Side chains at the interface of a minibinder and a DUF2188 protein

An arginine in a loop marks this site, offering a binder both a positive charge and a long stem to lean on. It belongs to the target, a DUF2188 domain-containing protein from Burkholderiales, whose site also includes beta strands, other loops and the C-terminal tail. Every structure and binding outcome here is computed, and none is measured.

Target sequence: MTVRYSFATRRGTFHIIPTRDGRWHAVFNDQSLGSYHTPAQAADDLAMGTTFSPGFDTSVLGISDDIGDWDRHPIAL

Starting binder, 70 residues: LPPGMSKAEAKKLLEDYNDEFLKEVSELMAKAAAAEANGGDTSGFTPQEKEKVEAIKDYQQMVQDNINAL

Two binder helices meet the target. On helix 1, Leu13, Leu14 and Tyr17 follow the target's tail, while Phe21 rests on its strands. On helix 2, Lys52 lies along target Asp30 to Ser32, Tyr59 and Met62 sit around target Pro18, and Asp58 pairs with the loop arginine, Arg20.

1. After p.Gln48Thr, the binder is predicted to hold the target about as tightly as the starting design does. Neither glutamine nor threonine makes a lasting target contact from this helix 2 position, which may explain the indifference. The change is not kept.

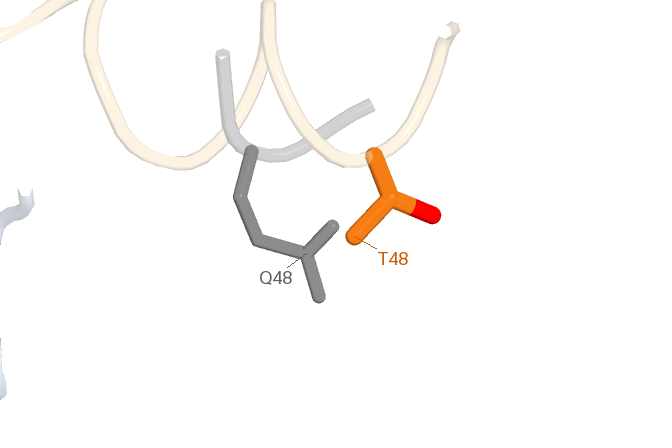
The p.Gln48Thr change with the old binder laid onto the new pose, old side chain gray and new orange; target residues, blue in close-ups, are too distant to appear here. The close-ups each come from a single predicted structure, whose polar contacts are dashed; the description keeps to bonds found in a majority of the models.

2. Once p.Ala55Val is in the sequence, predicted affinity is essentially unchanged. Alanine on helix 2 touches target His25, and the larger valine also reaches target Ile17 and Thr19. Elsewhere, binder Asp65 loses its salt bridge to target Arg20. There seems to be room for valine but no net reward, and Ala55 stays.

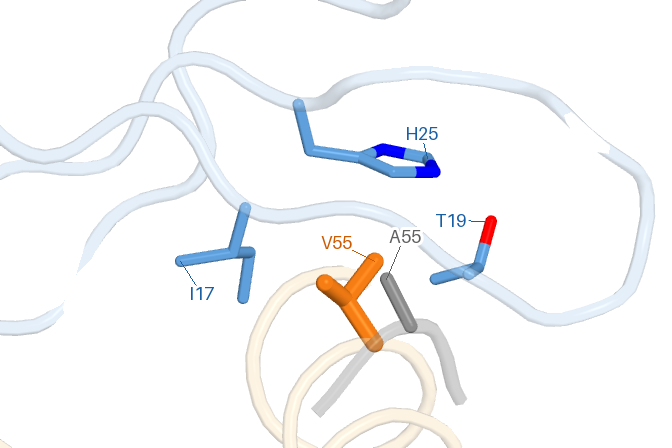
The p.Ala55Val change beside target Ile17, Thr19 and His25.

3. With p.Met62Glu, predicted binding suffers badly. Methionine on helix 2 lies against target Pro18, Thr19, Arg20 and Ile75; with glutamate, the binder cannot be placed reliably, so there are no new contacts to read. Probably a carboxylate is costly to strip of water against this partly nonpolar patch, even near an arginine. Met62 stays.

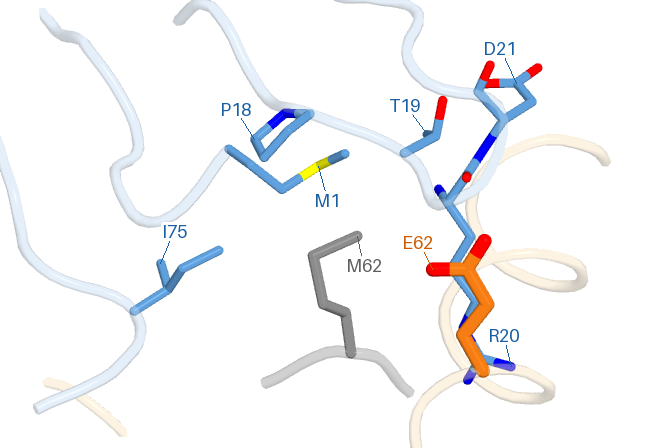
The p.Met62Glu variant laid onto the earlier pose, with target Pro18, Thr19, Arg20 and Ile75.

4. The p.Lys52Arg variant seems, as modelled, to bind about as strongly as the starting design. Arginine on helix 2 still touches target Gln31 and Ser32 but gives up lysine's contact with target Asp30, including a hydrogen bond to its backbone. That bond therefore appears dispensable. The change is set aside.

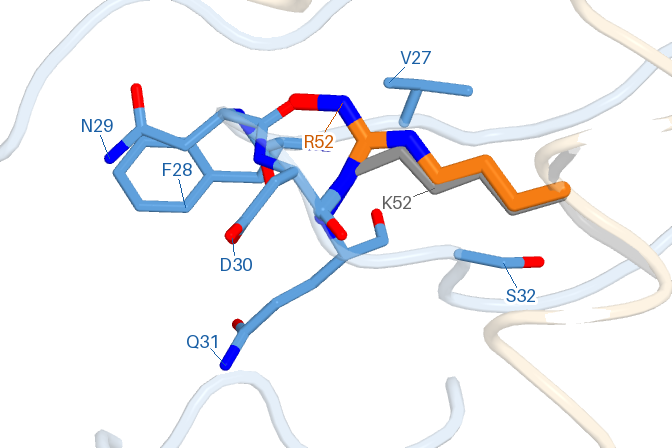
The p.Lys52Arg change near target Asp30, Gln31 and Ser32.

5. The modelled interaction of the p.Lys52Leu variant gains strength over the starting design. Leucine forgoes the hydrogen bond but keeps contact with target Asp30, Gln31 and Ser32, and adds target Val27. Binder Gln48 and Glu51 also form hydrogen bonds with target Ser32. A branched hydrocarbon plausibly suits the valine's surface better than either charged side chain. This becomes the best design so far.

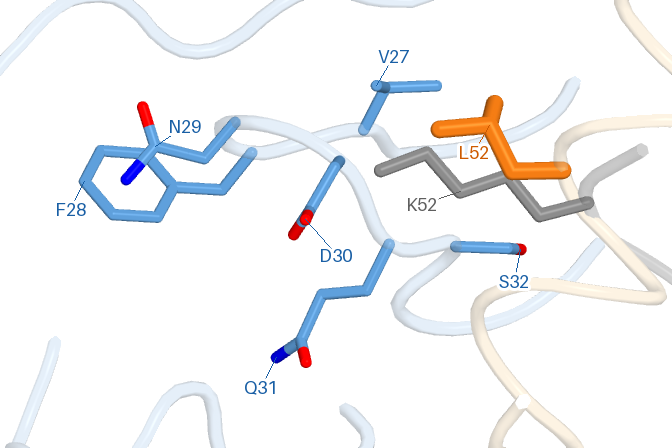
The p.Lys52Leu change with target Val27, Asp30, Gln31 and Ser32.

6. When you put p.Ala10Leu/p.Leu52Phe/p.Asp58Met into the binder, predicted affinity falls sharply. On helix 1, Leu10 meets target Leu77, which binder Leu13 and Leu14 release. On helix 2, phenylalanine keeps leucine's partners, while Met58 touches target Thr19 and Asp21 but loses aspartate's salt bridge and hydrogen bond to target Arg20. That loss is a reasonable suspect, though no change is tested alone. All three are dropped.

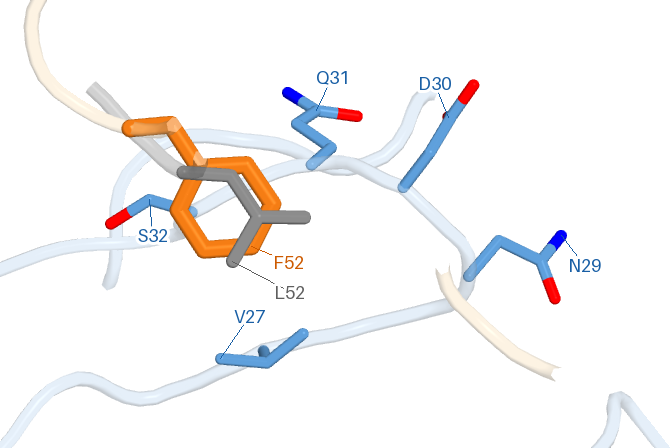
The p.Leu52Phe change with target Val27, Asp30, Gln31 and Ser32.

7. After p.Leu14Val, the binder is expected to hold on about as tightly as the best design so far. The shorter helix 1 side chain loses target Ala76 but still reaches target Ile75 and Leu77, apparently enough nonpolar contact with the tail. Leu14 is retained.

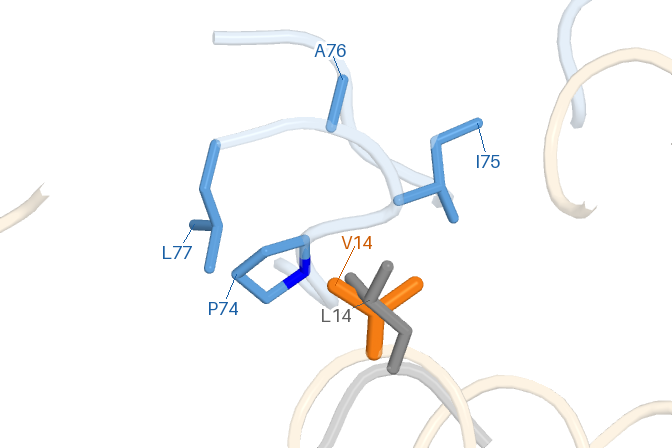
The p.Leu14Val change beside target Ile75, Ala76 and Leu77.

8. Once p.Tyr59Phe is in place, computed affinity stays about level. Both rings on helix 2 contact target Arg4, Ile17, Pro18 and Ile75. Phenylalanine lacks only the hydroxyl, so that group seems to contribute little; tyrosine's hydrogen bond to target Arg4 is already absent from the best design so far. Tyr59 stays.

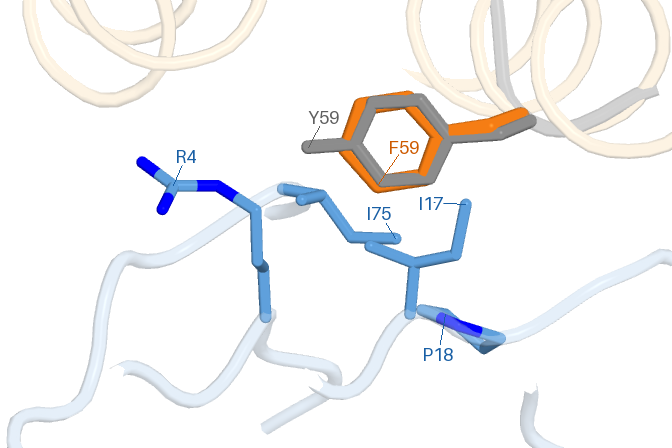
The p.Tyr59Phe change among target Arg4, Ile17, Pro18 and Ile75.

9. The p.Tyr17Thr variant appears in the prediction to bind about as strongly as the best design so far. This helix 1 position trades contact with target Pro74 for target His73 and keeps its backbone hydrogen bond to target Arg4. Elsewhere, binder Glu20 gains a salt bridge to that arginine, while hydrogen bonds to target Ser32 disappear. The ring seems unnecessary, but threonine is not adopted.

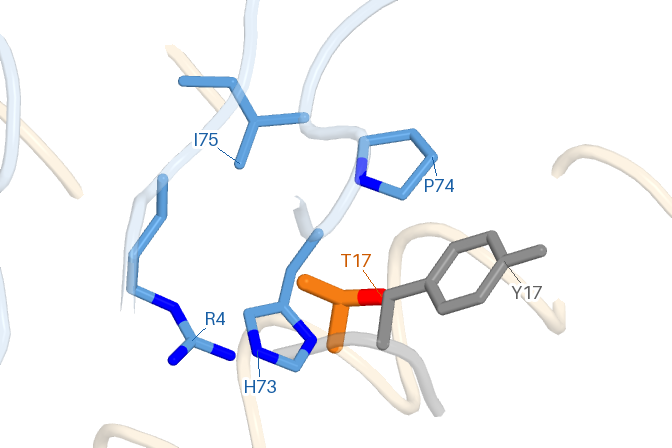
The p.Tyr17Thr change with target Arg4, His73 and Pro74.

10. The modelled interaction of the p.Ala10Gln variant roughly keeps the strength of the best design so far. Alanine on helix 1 only grazes target Leu77, whereas glutamine rests against it, as binder Leu1 now does. Extra contact with the last residue of a possibly mobile tail may be worth little. Ala10 remains.

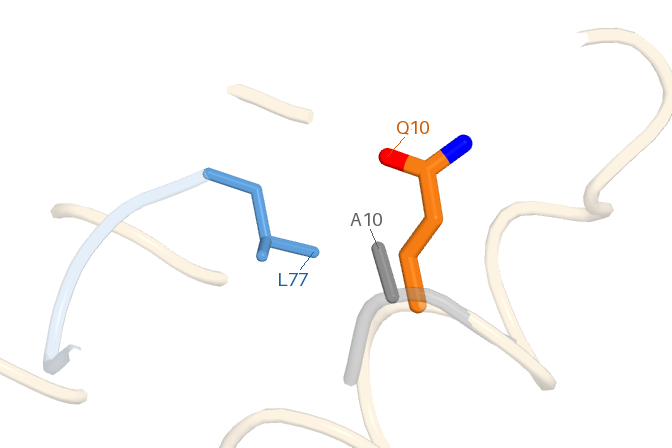
The p.Ala10Gln change next to target Leu77.

11. When you put p.Ala10Tyr/p.Val63Trp into the binder, predicted affinity holds. Binder Tyr10 touches target Leu77 and hydrogen-bonds to the backbone of target Ala76, while tryptophan on helix 2 meets target Ile75 as valine does. Binder Leu13 and Leu14 lose tail contacts, so the added bulk may simply redistribute the packing. Neither change is kept.

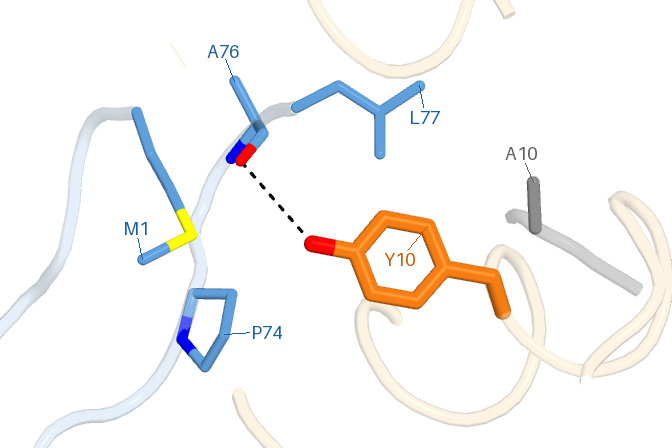
The p.Ala10Tyr change near target Pro74, Ala76 and Leu77.

12. After p.Glu51Tyr, the binder's predicted grip is about as tight as that of the best design so far. Glutamate on helix 2 hydrogen-bonds to target Ser32; tyrosine instead bonds to target Ser35 and leans on target His25, while binder Gln48 loses contacts. It looks like an even exchange, and Glu51 stays.

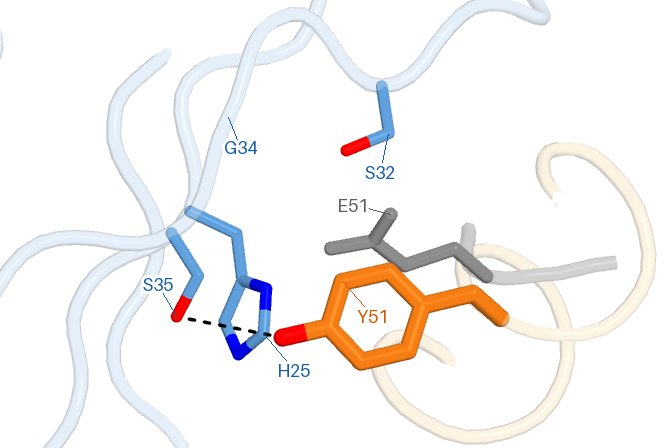
The p.Glu51Tyr change with target His25, Ser32 and Ser35.

13. Once p.Glu24Gln/p.Glu49Gln is in the sequence, predicted affinity is higher. On helix 1, Gln24 preserves the hydrogen bond to target His15. On helix 2, Glu49 only brushes target Asp30, whereas Gln49 settles against it and forms a hydrogen bond. Replacing an acid with an amide near an aspartate plausibly removes repulsion and supplies a donor, although the two changes are not separated. Both are carried forward.

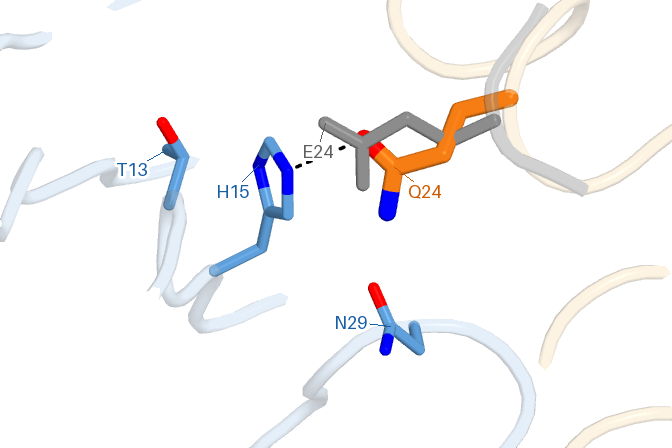
The p.Glu24Gln change beside target Thr13, His15 and Asn29.

14. With p.Leu13Ser/p.Tyr59Glu/p.Gln61Met, computed binding suffers heavily. Ser13 on helix 1 loses leucine's contact with target Leu77, while Met61 on helix 2 touches target Arg20 as glutamine does. Binder Glu59 forms a salt bridge with target Arg4 and still meets target Ile75, but leaves target Ile17 and Pro18. A charge pair may be poor compensation for the ring's packing, though the blame cannot be apportioned. None is kept.

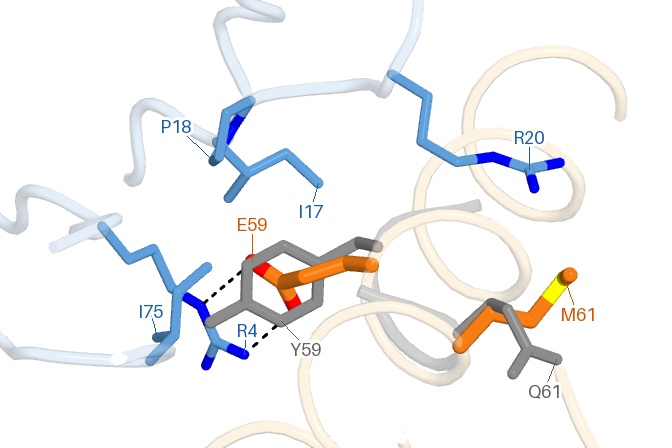
The p.Tyr59Glu/p.Gln61Met changes with target Arg4, Ile17, Pro18, Arg20 and Ile75.

15. The p.Tyr17Ile variant seems, as modelled, to bind far more strongly than the best design so far. Isoleucine keeps the backbone hydrogen bond to target Arg4 and contacts both target His73 and Pro74, where the tyrosine it replaces touches only the proline. Binder Pro2 takes over from Leu13 at target Leu77. Since threonine is also branched yet brings no gain, isoleucine's larger nonpolar surface may be what matters. The change is carried forward.

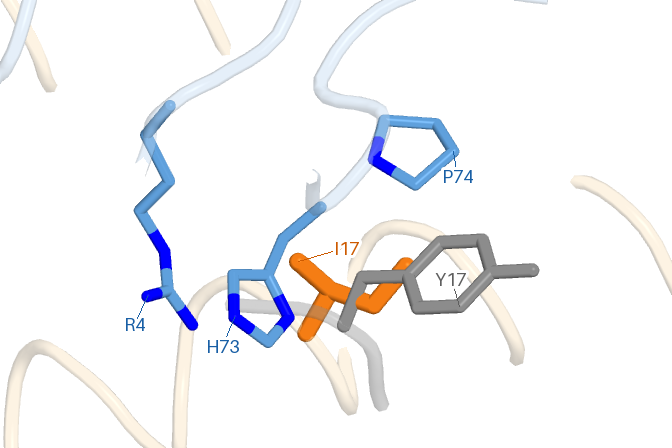
The p.Tyr17Ile change with target Arg4, His73 and Pro74.

16. The predicted interaction of the p.Gln24Tyr/p.Tyr59Leu variant loses a great deal of strength against the best design so far. Binder Tyr24 hydrogen-bonds to target Asn29 in place of His15. Binder Leu59 keeps target Ile17, Pro18 and Ile75 and adds Leu77, but the whole binder shifts, and its Leu14 leaves target Ile75 and Ala76. Either the lost histidine bond or the missing ring at binder position 59 could unsettle the fit. Both changes are dropped.

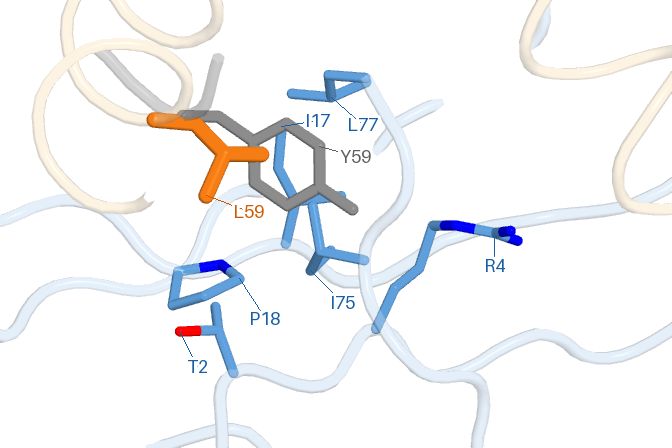
The p.Tyr59Leu change among target Ile17, Pro18, Ile75 and Leu77.

17. When you put p.Gln24Glu/p.Met62Leu/p.Gln64Glu into the binder, predicted affinity rises. The restored binder Glu24 keeps the bond to target His15. On helix 2, Leu62 retains target Pro18 and Arg20 but loses Thr19, and position 64 has no persistent target contact before or after. The contacts do not explain the gain, and no single change can claim it. All three are kept.

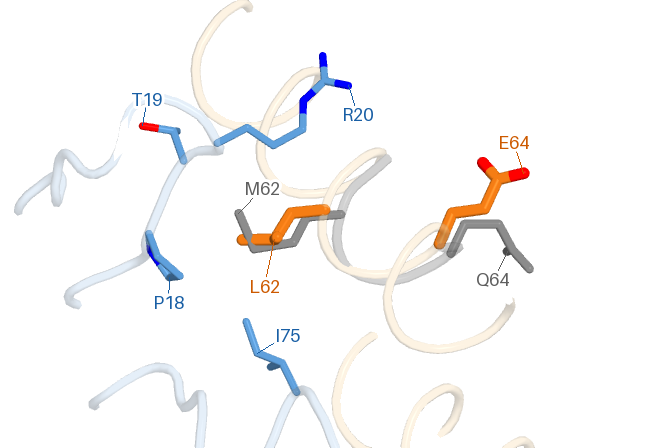
The p.Met62Leu/p.Gln64Glu changes with target Pro18, Thr19, Arg20 and Ile75.

Variant 17 is the best design overall, with a confidently modelled interface and predicted binding far stronger than at the start. Its net changes are p.Tyr17Ile/p.Glu49Gln/p.Lys52Leu/p.Met62Leu/p.Gln64Glu.

Final binder: LPPGMSKAEAKKLLEDINDEFLKEVSELMAKAAAAEANGGDTSGFTPQQKELVEAIKDYQQLVEDNINAL

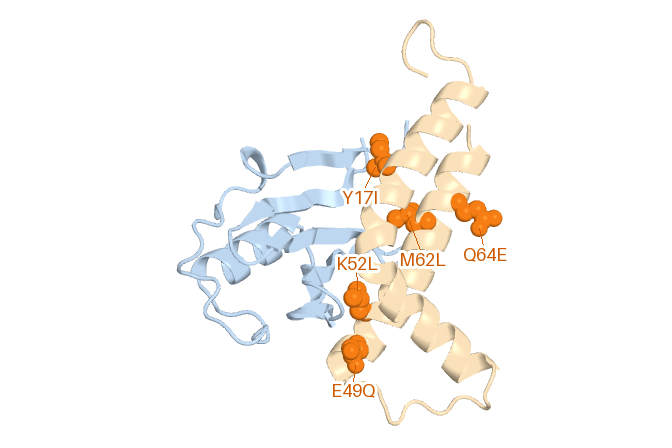
The whole final complex, target pale blue and binder pale orange, with side chains that differ from the start as orange spheres.

Against this target, the predictions favor well-fitted nonpolar side chains bordered by polar contacts. The clearest preferences, each supported by a single change, are isoleucine at binder position 17, against target His73 and Pro74, and leucine at binder position 52, against target Val27. Around target Pro18, the favored binders carry tyrosine or phenylalanine at 59 and leucine or methionine at 62. Leucine or valine at binder position 14 covers the target's tail, and binder Phe21, never varied, covers its strands.

The polar preferences are less certain because they come from combined changes. The favored binder offers Asp58 to target Arg20, Gln49 to target Asp30, and glutamate or glutamine at 24 to target His15.

The predictions argue most directly against glutamate at binder position 62. They also disfavor the combinations that remove the binder's Asp58 or its ring at 59. Extra bulk at binder positions 10, 51, 55 and 63 is tolerated but brings no predicted gain.